# Notebook: a 94-residue minibinder against a FadR/GntR family regulator

Target: FadR/GntR family transcriptional regulator from Streptomyces (possibly one domain of it), sequence: MARGTMAEDVQAQIKQLILRRGLTPGDPLPTEAELVGLLDVSRNSVREALKALQAMRIVEIRHGFGTYVGPLTLEPFVEGVAFRAAVRHHQGESSLYELMEVREALEAGLIGTVARDLSAEDLAVLKGLVQRMAEEARGGQVQSATDRASSAIR

Starting binder design: MKSLRKELKEDVDALTEIDIKVFQYVFPPTEEIEQFIESLRLQRKIIQEILESNSDSDSDSDSDDVVPDLKKIIKHAWSPLRFRLERLVRKNSR

The predicted pose of the binder on its target:
């Protein structure tokens, strides 16, 4: 029987405990010893599960204080997707363009939700952004609009 | 309506951070790459500021007919960034 299967089962049980008890970031978890008793598994399995859950930001081990529900932030998702996309880029180029397409679609959609209420000032800012991006793309031989603004201040 | 826009902003911010981290992984930290990353950050900041200043709006989400060319305006902001990315990929494809 593979030990990794036991540790994965312990991870799932700890996550279910967090959900069933309605625990939120910063709330204390049962101690390691309590988890051993509650889940009827080895101490090593609990330790391995908590370590894996800490890497996912689901659990936070505070040395000398115990174990807590972690911050549940999106950082592991961001890092994982970014690194995977970078690896796939070296195998092909579509992942970089696909990520930008998703972002373009979301920005267009989000701006659309406020389109009727856009002021003339907001619209001018958007048109200025378009002009700036275009100037920067042509400016392999010309400083960016940001650099030109800085030079003018001098 | 307003709370849904807030949740989408967090997701857009995460997607933007993904893009920036991918570029930092894939490309050396040259001046050109840093300028490209700053252009992405600027566009995110401008879009976010517009969304935040209009977060109390009761606007209908289907407004392409009311503000013509808005979708095209966003596309025109992204087209130059796509062109620059294509150049960067070609320069660093070794």
């Amino acid at each position: 029987m593979a030990r990794g299967t036991m540790a994965e089962d312990v991870q799932a049980q700890i996550k279910q405990l967090i959900l069933r008890r309605g625990l939120t970031p910063g709330d204390p978890l049962p101690t390691e010893a309590e988890l051993v008793g509650l889940l009827d598994v080895s101490r090593n399995s609990v330790r391995e599960a908590l370590k894996a859950l800490q890497a996912m930001r689901i659990v936070e081990i505070r040395h000398g204080f115990g174990t807590y529900v972690g911050p549940l932030t999106l950082e592991p998702f961001v890092e994982g997707v970014a690194f995977r996309a970078a690896v796939r880029h070296h195998q092909g180029e579509s992942s970089l363009y696909e990520l930008m397409e998703v972002r373009e679609a979301l920005e267009a959609g989000l701006i659309g939700t406020v389109a009727r209420d856009l002021s003339a000032e907001d619209l001018a800012v958007l048109k200025g952004l378009v002009q700036r991006m275009a100037e920067e793309a042509r400016g392999g031989q010309v400083q960016s609009a940001t650099d030109r603004a800085s030079s003018a201040i001098r | 309506m307003k709370s849904l826009r807030k949740e989408l902003k967090e997701d857009v911010d995460a997607l933007t951070e993904i893009d920036i981290k991918v570029f930092q992984y894939v490309f050396p930290p040259t001046e050109e790459i840093e300028q490209f990353i700053e252009s992405l950050r600027l566009q995110r900041k401008i879009i976010q500021e517009i969304l935040e200043s209009n977060s109390d709006s009761d606007s209908d989400s289907d407004s392409d007919d009311v503000v013509p060319d808005l979708k095209k305006i966003i596309k025109h902001a992204w087209s130059p960034l796509r062109f620059r990315l294509e150049r960067l990929v070609r320069k660093n494809s070794r």

Everything below, structures and binding outcomes alike, is computed from predicted complexes; nothing is measured.

## 1. Q43->N, S57->K, S59->K, I73->F

The starting design is the first working design. On its helix 2, Q43 hydrogen-bonds the target's E107 and rests against L129. In the following loop, S57 hydrogen-bonds D117 and S59 reaches the backbone of T113. On helix 3, I73 sits against L126 and K127.

Binder with these four changes: predicted to be a much weaker hit than the working design, which stays as it was. The model finds no trustworthy placement, so no new contacts can be read. One possible factor is that N43, a shorter side chain than Q43, no longer reaches E107.

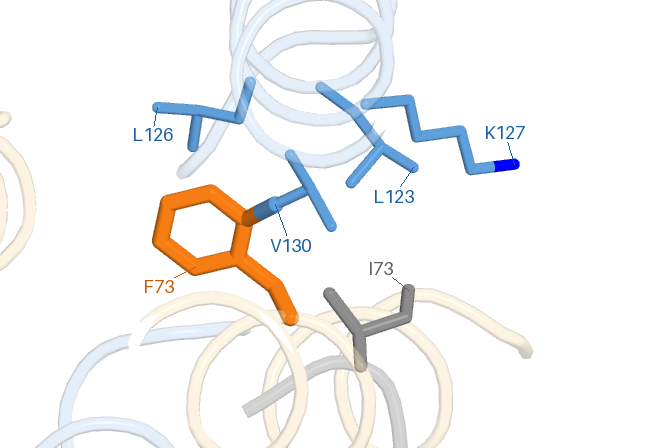
Close-up of I73->F near target residues L123, L126, K127 and V130, with the old side chain gray, the new one orange and the target blue. Throughout, dashed lines are the polar contacts of just the one model drawn; some don't hold up in repeat predictions, and the text doesn't count them.

## 2. L51->K, D60->E, S63->D

L51, on helix 2, lies in a greasy patch formed by the target's L110, I111 and V114. D60, in the loop, comes close to R116 without a firm contact, and S63, at the start of helix 3, is similarly near A115 and R116.

Comment attached to this variant: it seems to hurt predicted binding badly. The working design is kept. Again the pose is not reliable enough to list contacts. The likeliest problem is K51, which would bring a positive charge into an oily patch.

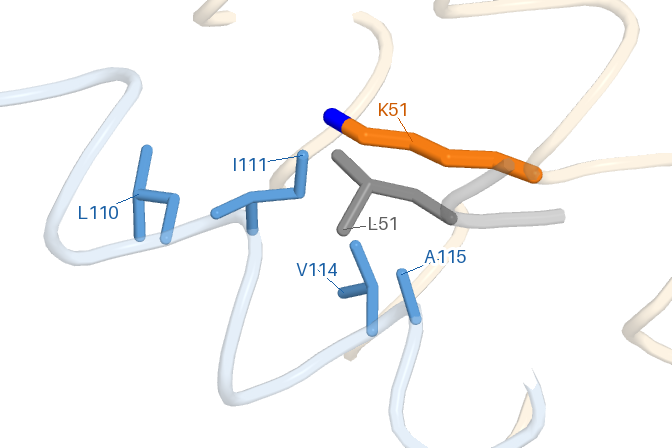
Close-up of L51->K beside target residues L110, I111, V114 and A115.

## 3. V12->T, I47->M

V12, on helix 1, rests against the target's L106 and L110. I47, on helix 2, touches E107 and I111.

Evaluated together, the two changes give a binder predicted to bind more strongly than the working design. T12 and M47 are carried forward. T12 now sits loosely near R103 and E107, while M47 keeps E107 but loses I111. Elsewhere, the binder's L4 gains V114 and L42 gains M133, though L15 lets go of L106. A polar T12 may suit its charged neighbors, but the contacts don't say which change matters.

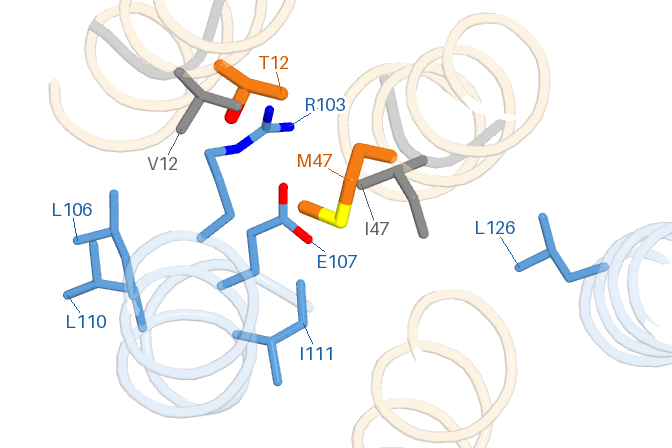
Close-up of V12->T and I47->M among target residues R103, L106, E107, L110, I111 and L126.

## 4. D69->E, H76->E, E86->D

All three positions are on helix 3, and none has a firm contact: D69 is near the target's L123, H76 near V130 and E86 near Y97.

The verdict on this variant is essentially unchanged predicted binding, so none of its changes is adopted. E69 forms a salt bridge with K127 and also touches L123. E76 remains loosely near V130, and D86 hydrogen-bonds Y97. These additions look useful on paper, but a salt bridge at a watery surface often gains little, because both charges must give up water to form it.

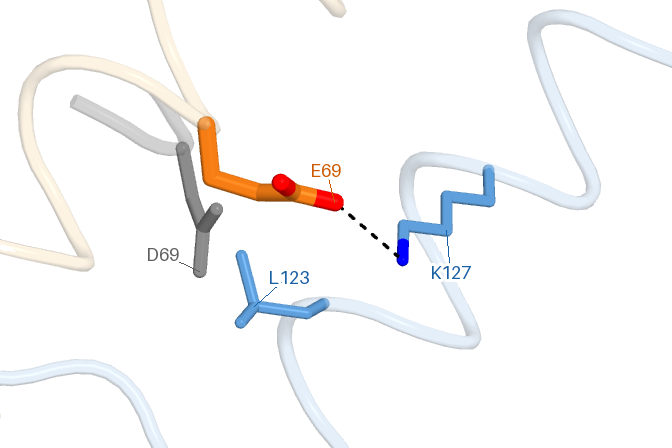
Close-up of D69->E with target residues L123 and K127.

## 5. L8->V, I18->V, F23->H

All three are on helix 1. In the working design, L8 rests against the target's L110 and V114, I18 against V78, V81 and A82, and F23 against L96 alone.

Binder with these changes: predicted to be a stronger hit than the working design. V8, V18 and H23 join T12 and M47. V8 keeps only V114, V18 holds all three of its contacts, and H23 merely comes near L96. The binder's V22 takes up L96, and I50 gains A115 plus a backbone-to-backbone hydrogen bond with R116. With so few contacts at position 23, a more polar ring may cost less there than a greasy one.

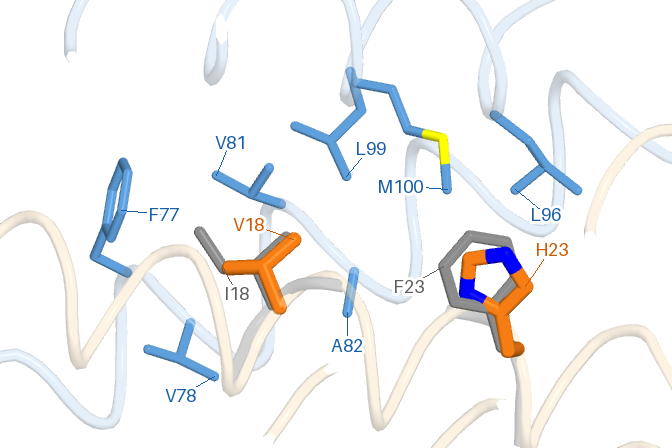
Close-up of I18->V and F23->H near target residues F77, V78, V81, A82, L96, L99 and M100.

## 6. M1->R, V18->L, I46->Q, L85->P

M1 touches the target's T113. V18, on helix 1, fills a space between V78, V81 and A82. I46, on helix 2, covers L129 and V130, and L85, on helix 3, covers L96, Y97 and M100.

Comment attached to this variant: it seems to damage predicted binding severely, and the working design stands. The interface can no longer be placed with confidence. P85 is a strong suspect, since proline tends to kink or break a helix, but the other three changes are not cleared.

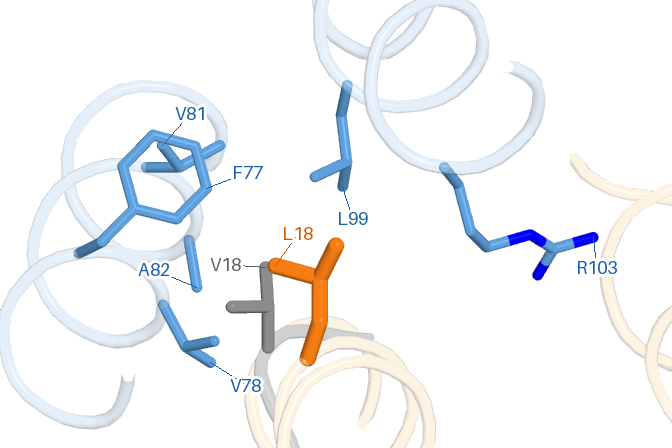
Close-up of V18->L around target residues F77, V78, V81, A82, L99 and R103.

## 7. D69->E, P80->L

D69 is again close to the target's L123 without holding it. P80, also on helix 3, rests against M133 and A134.

Evaluated as a pair, these changes give a binder predicted to bind about as strongly as the working design, which is retained. E69 again bridges to K127, and L80 keeps both of its predecessor's contacts. The binder's S39 gains a hydrogen bond to E136, but K45 now lies near the like-charged R132, and L70 loses L123. Gains and losses may roughly cancel.

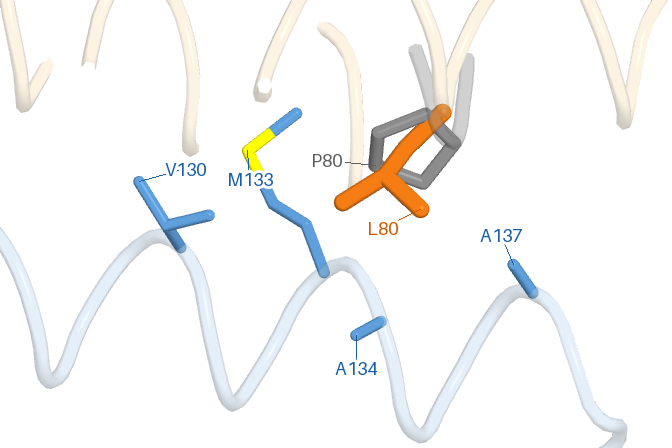
Close-up of P80->L against target residues V130, M133, A134 and A137.

## 8. V22->A, W78->H, R84->V

V22, on helix 1, sits against the target's A82, A85 and L96. On helix 3, W78 spans M100, R103, E104 and E107, with a hydrogen bond to E107. Farther along, R84 touches A137 and hydrogen-bonds the backbone of E136.

The verdict on this variant is greatly reduced predicted binding. Nothing is carried forward, and no dependable contacts remain to compare. A22 is smaller than valine and would probably leave part of its greasy site unfilled, though the three changes can't be separated here.

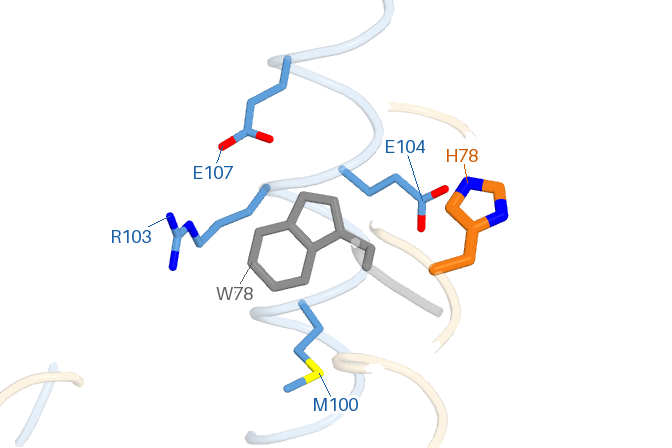
Close-up of W78->H, laid onto the earlier design's pose, with target residues M100, R103, E104 and E107.

## 9. D19->V, E49->A, F83->I

D19, on helix 1, forms a salt bridge with the target's R103. E49, on helix 2, forms one with R116, touches L126, and also hydrogen-bonds R116 through its own backbone. F83, on helix 3, rests against A137.

Binder with these changes: predicted to be a far weaker hit than the working design, which remains in place. V19 is only loosely near L99 and M100, A49 keeps just the backbone hydrogen bond, and I83 loosens from A137. The likely cost is the loss of two negative charges that were paired with arginines.

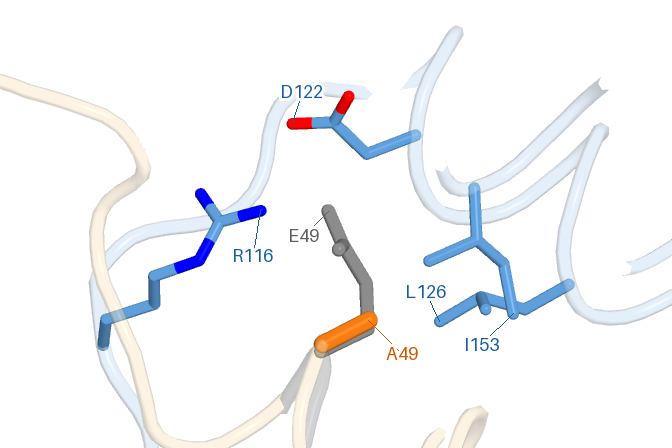
Close-up of E49->A near target residues R116, D122, L126 and I153.

## 10. M1->N, V26->H, S63->N

M1 touches the target's T113. V26, near the end of helix 1, sits against A86, H89 and L96. S63, starting helix 3, is loosely near D117.

Comment attached to this variant: it seems to hurt predicted binding badly, so the working design is unchanged. The predicted placement is too uncertain to yield contacts. H26 is a plausible culprit, as it would put a polar ring where a small greasy side chain had been.

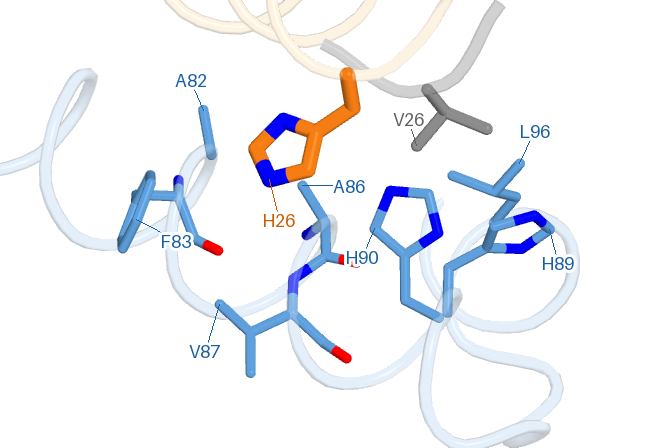
Close-up of V26->H, laid onto the earlier design's pose, with target residues A82, F83, A86, V87, H89, H90 and L96.

## 11. L15->Y, I46->L, E49->S

L15, on helix 1, rests against the target's F77 and R103. On helix 2, I46 covers L129 and V130, while E49 has its salt bridge and backbone hydrogen bond to R116 and its contact with L126.

Evaluated together, these changes give a binder predicted to bind much more weakly than the working design, which is kept. Y15 and L46 retain their old contacts and add L106 and L126 respectively. S49 loses both links to R116, and the binder's R5 ends up near that same arginine. Losing the negative charge at position 49 is the likeliest harm.

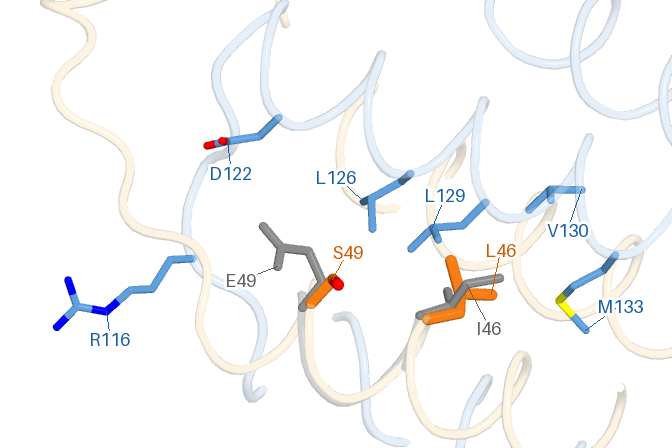
Close-up of I46->L and E49->S near target residues R116, D122, L126, L129, V130 and M133.

## 12. N54->S, W78->H

N54, in the loop after helix 2, has no lasting contact with the target. W78, on helix 3, covers M100, R103, E104 and E107 and hydrogen-bonds E107.

The verdict on this pair is a large drop in predicted binding, and neither change is adopted. S54 hovers near V114, A115 and L118. H78 gives up M100 but keeps R103, E104 and the hydrogen bond to E107. Away from the changes, the binder's R5 loses its hydrogen bond to the backbone of A115. That loss may contribute, but it hardly explains so large a drop.

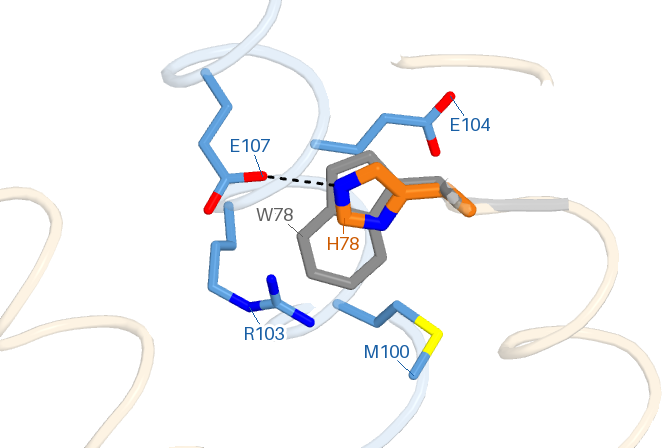
Close-up of W78->H with target residues M100, R103, E104 and E107.

## 13. I46->V, K71->R

I46, on helix 2, covers the target's L129 and V130. K71, on helix 3, lies against I111.

Binder with these changes: predicted to be a hit comparable to the working design, which stays as it is. V46 keeps L129 but lets go of V130, and R71 trades I111 for a hydrogen bond to the backbone of A108. Both swaps are conservative, one greasy side chain for another and one positive charge for another, which fits the small effect.

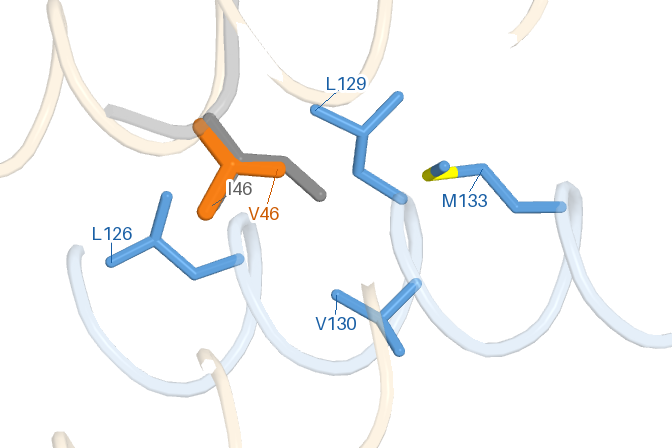
Close-up of I46->V near target residues L126, L129, V130 and M133.

## 14. Q48->H, W78->H, P80->L, E86->D

Q48, on helix 2, makes no lasting contact. The other three are on helix 3: W78 covers the target's M100, R103, E104 and E107 and hydrogen-bonds E107, P80 rests against M133 and A134, and E86 touches Y97.

Comment attached to this variant: it seems to help predicted binding. H48, H78, L80 and D86 enter the working design. H78 loses M100 but keeps its other contacts, L80 holds both of its own, and D86 adds a hydrogen bond to Y97. H48 still touches nothing firmly. The contacts don't fully explain the gain. They do show that H78 can belong to a strong predicted design, although the variant pairing it with S54 fell far behind.

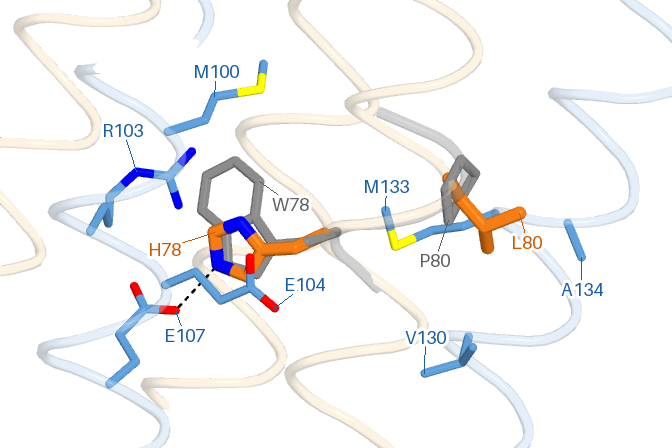
Close-up of W78->H and P80->L among target residues M100, R103, E104, E107, V130, M133 and A134.

## 15. V22->A, Y25->E, L42->G

On helix 1, V22 sits among the target's A82, A85, A86 and L96, while Y25 hydrogen-bonds E79 and covers A82, F83 and A86. L42, on helix 2, rests against R132 and M133.

Evaluated as a set, these changes give a binder predicted to bind far more weakly than the working design, which is kept. No settled interface remains to inspect. E25 would face the target's E79, so two negative charges probably repel where a hydrogen bond had been.

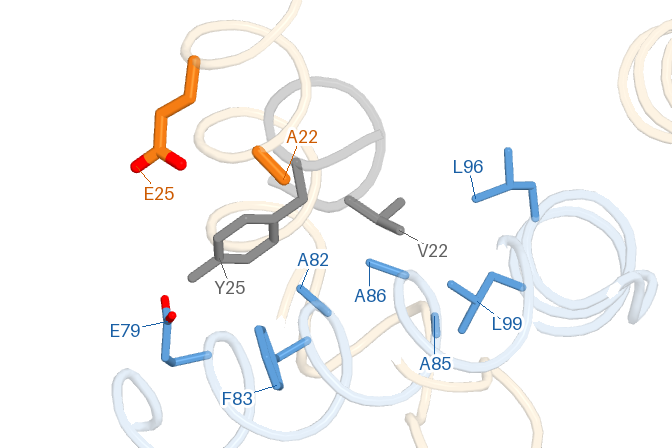
Close-up of V22->A and Y25->E, laid onto the earlier design's pose, with target residues E79, A82, F83, A85, A86, L96 and L99.

## 16. L4->P, E52->Q, S53->N, R87->K

L4, on helix 1, rests against the target's V114. E52 and S53, around the end of helix 2, are loosely near R116. R87, on helix 3, hydrogen-bonds the backbone of A137 and G140.

The verdict on this variant is sharply reduced predicted binding, and the working design stands. The whole binder shifts. P4 loosens from V114, while Q52, N53 and K87 hold nothing lasting. The neighboring R5 also loses V114 and its hydrogen bond to the backbone of A115. A proline in helix 1 may well disturb that end of the binder.

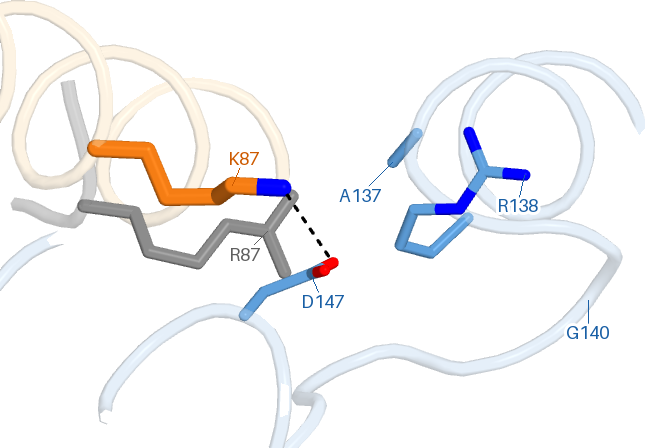
Close-up of R87->K near target residues A137, R138, G140 and D147.

## 17. E10->Q, L42->G, I50->R, I74->A

E10, on helix 1, is loosely near the target's L74. On helix 2, L42 covers R132 and M133, and I50 sits against I111, A115 and L126, with a backbone-to-backbone hydrogen bond to R116. I74, on helix 3, rests against E107, A108 and I111.

Binder with these changes: predicted to be a much weaker hit than the working design, which is left unchanged. The model offers no reliable contacts. R50 would push a positive charge into a greasy site close to the target's own R116, a likely source of trouble.

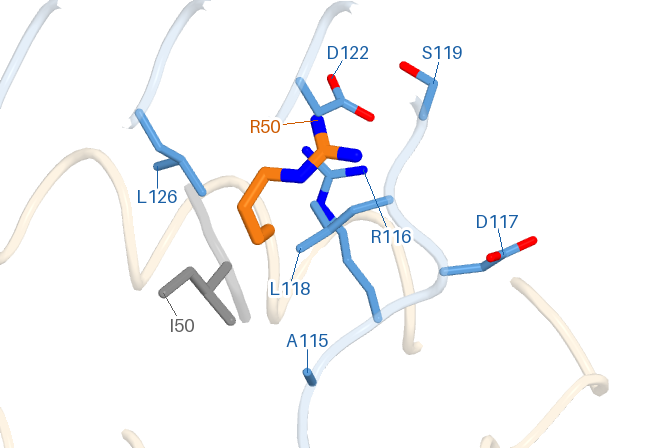
Close-up of I50->R, laid onto the earlier design's pose, with target residues A115, R116, D117, L118, S119, D122 and L126.

## The best design

The variant from entry 14 is the overall best, predicted to be far better than the start. It carries V8, T12, V18, H23, M47, H48, H78, L80 and D86.

Final design: MKSLRKEVKEDTDALTEVDIKVHQYVFPPTEEIEQFIESLRLQRKIMHEILESNSDSDSDSDSDDVVPDLKKIIKHAHSLLRFRLDRLVRKNSR

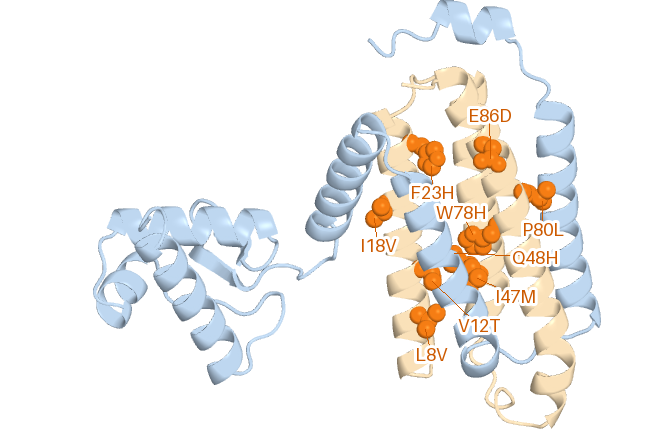
The whole final complex, with the target pale blue, the binder pale orange and the side chains that differ from the start shown as orange spheres.

## What this target wants from a binder

The predictions favor a greasy core framed by matched polar contacts. On helix 1, V18 and V22 suit the target's small, oily surface around V78, A82 and L96. On helix 2, L42, I46, I50 and L51 do similar work against M133, L129, L126, I111 and V114. Position 46 appears to tolerate valine. Alanine at 22 and glycine at 42 each appear twice, always in variants that fall far behind, though never alone.

Around that core, charge should be matched. D19 faces R103, and a negative residue at 49 looks wise beside R116: both variants that remove it do much worse, although the final model shows E49 holding R116 only through its backbone. Y25 pairs with E79, while R5 and R87 reach exposed backbone on the target. H78 works in the best design, but its value seems to depend on the accompanying changes.

What to avoid, as far as grouped changes can show, is charge in the greasy core, proline within the helices at positions 4 or 85, and negative charge facing E79. An added surface salt bridge, such as E69 with K127, brings no clear predicted gain.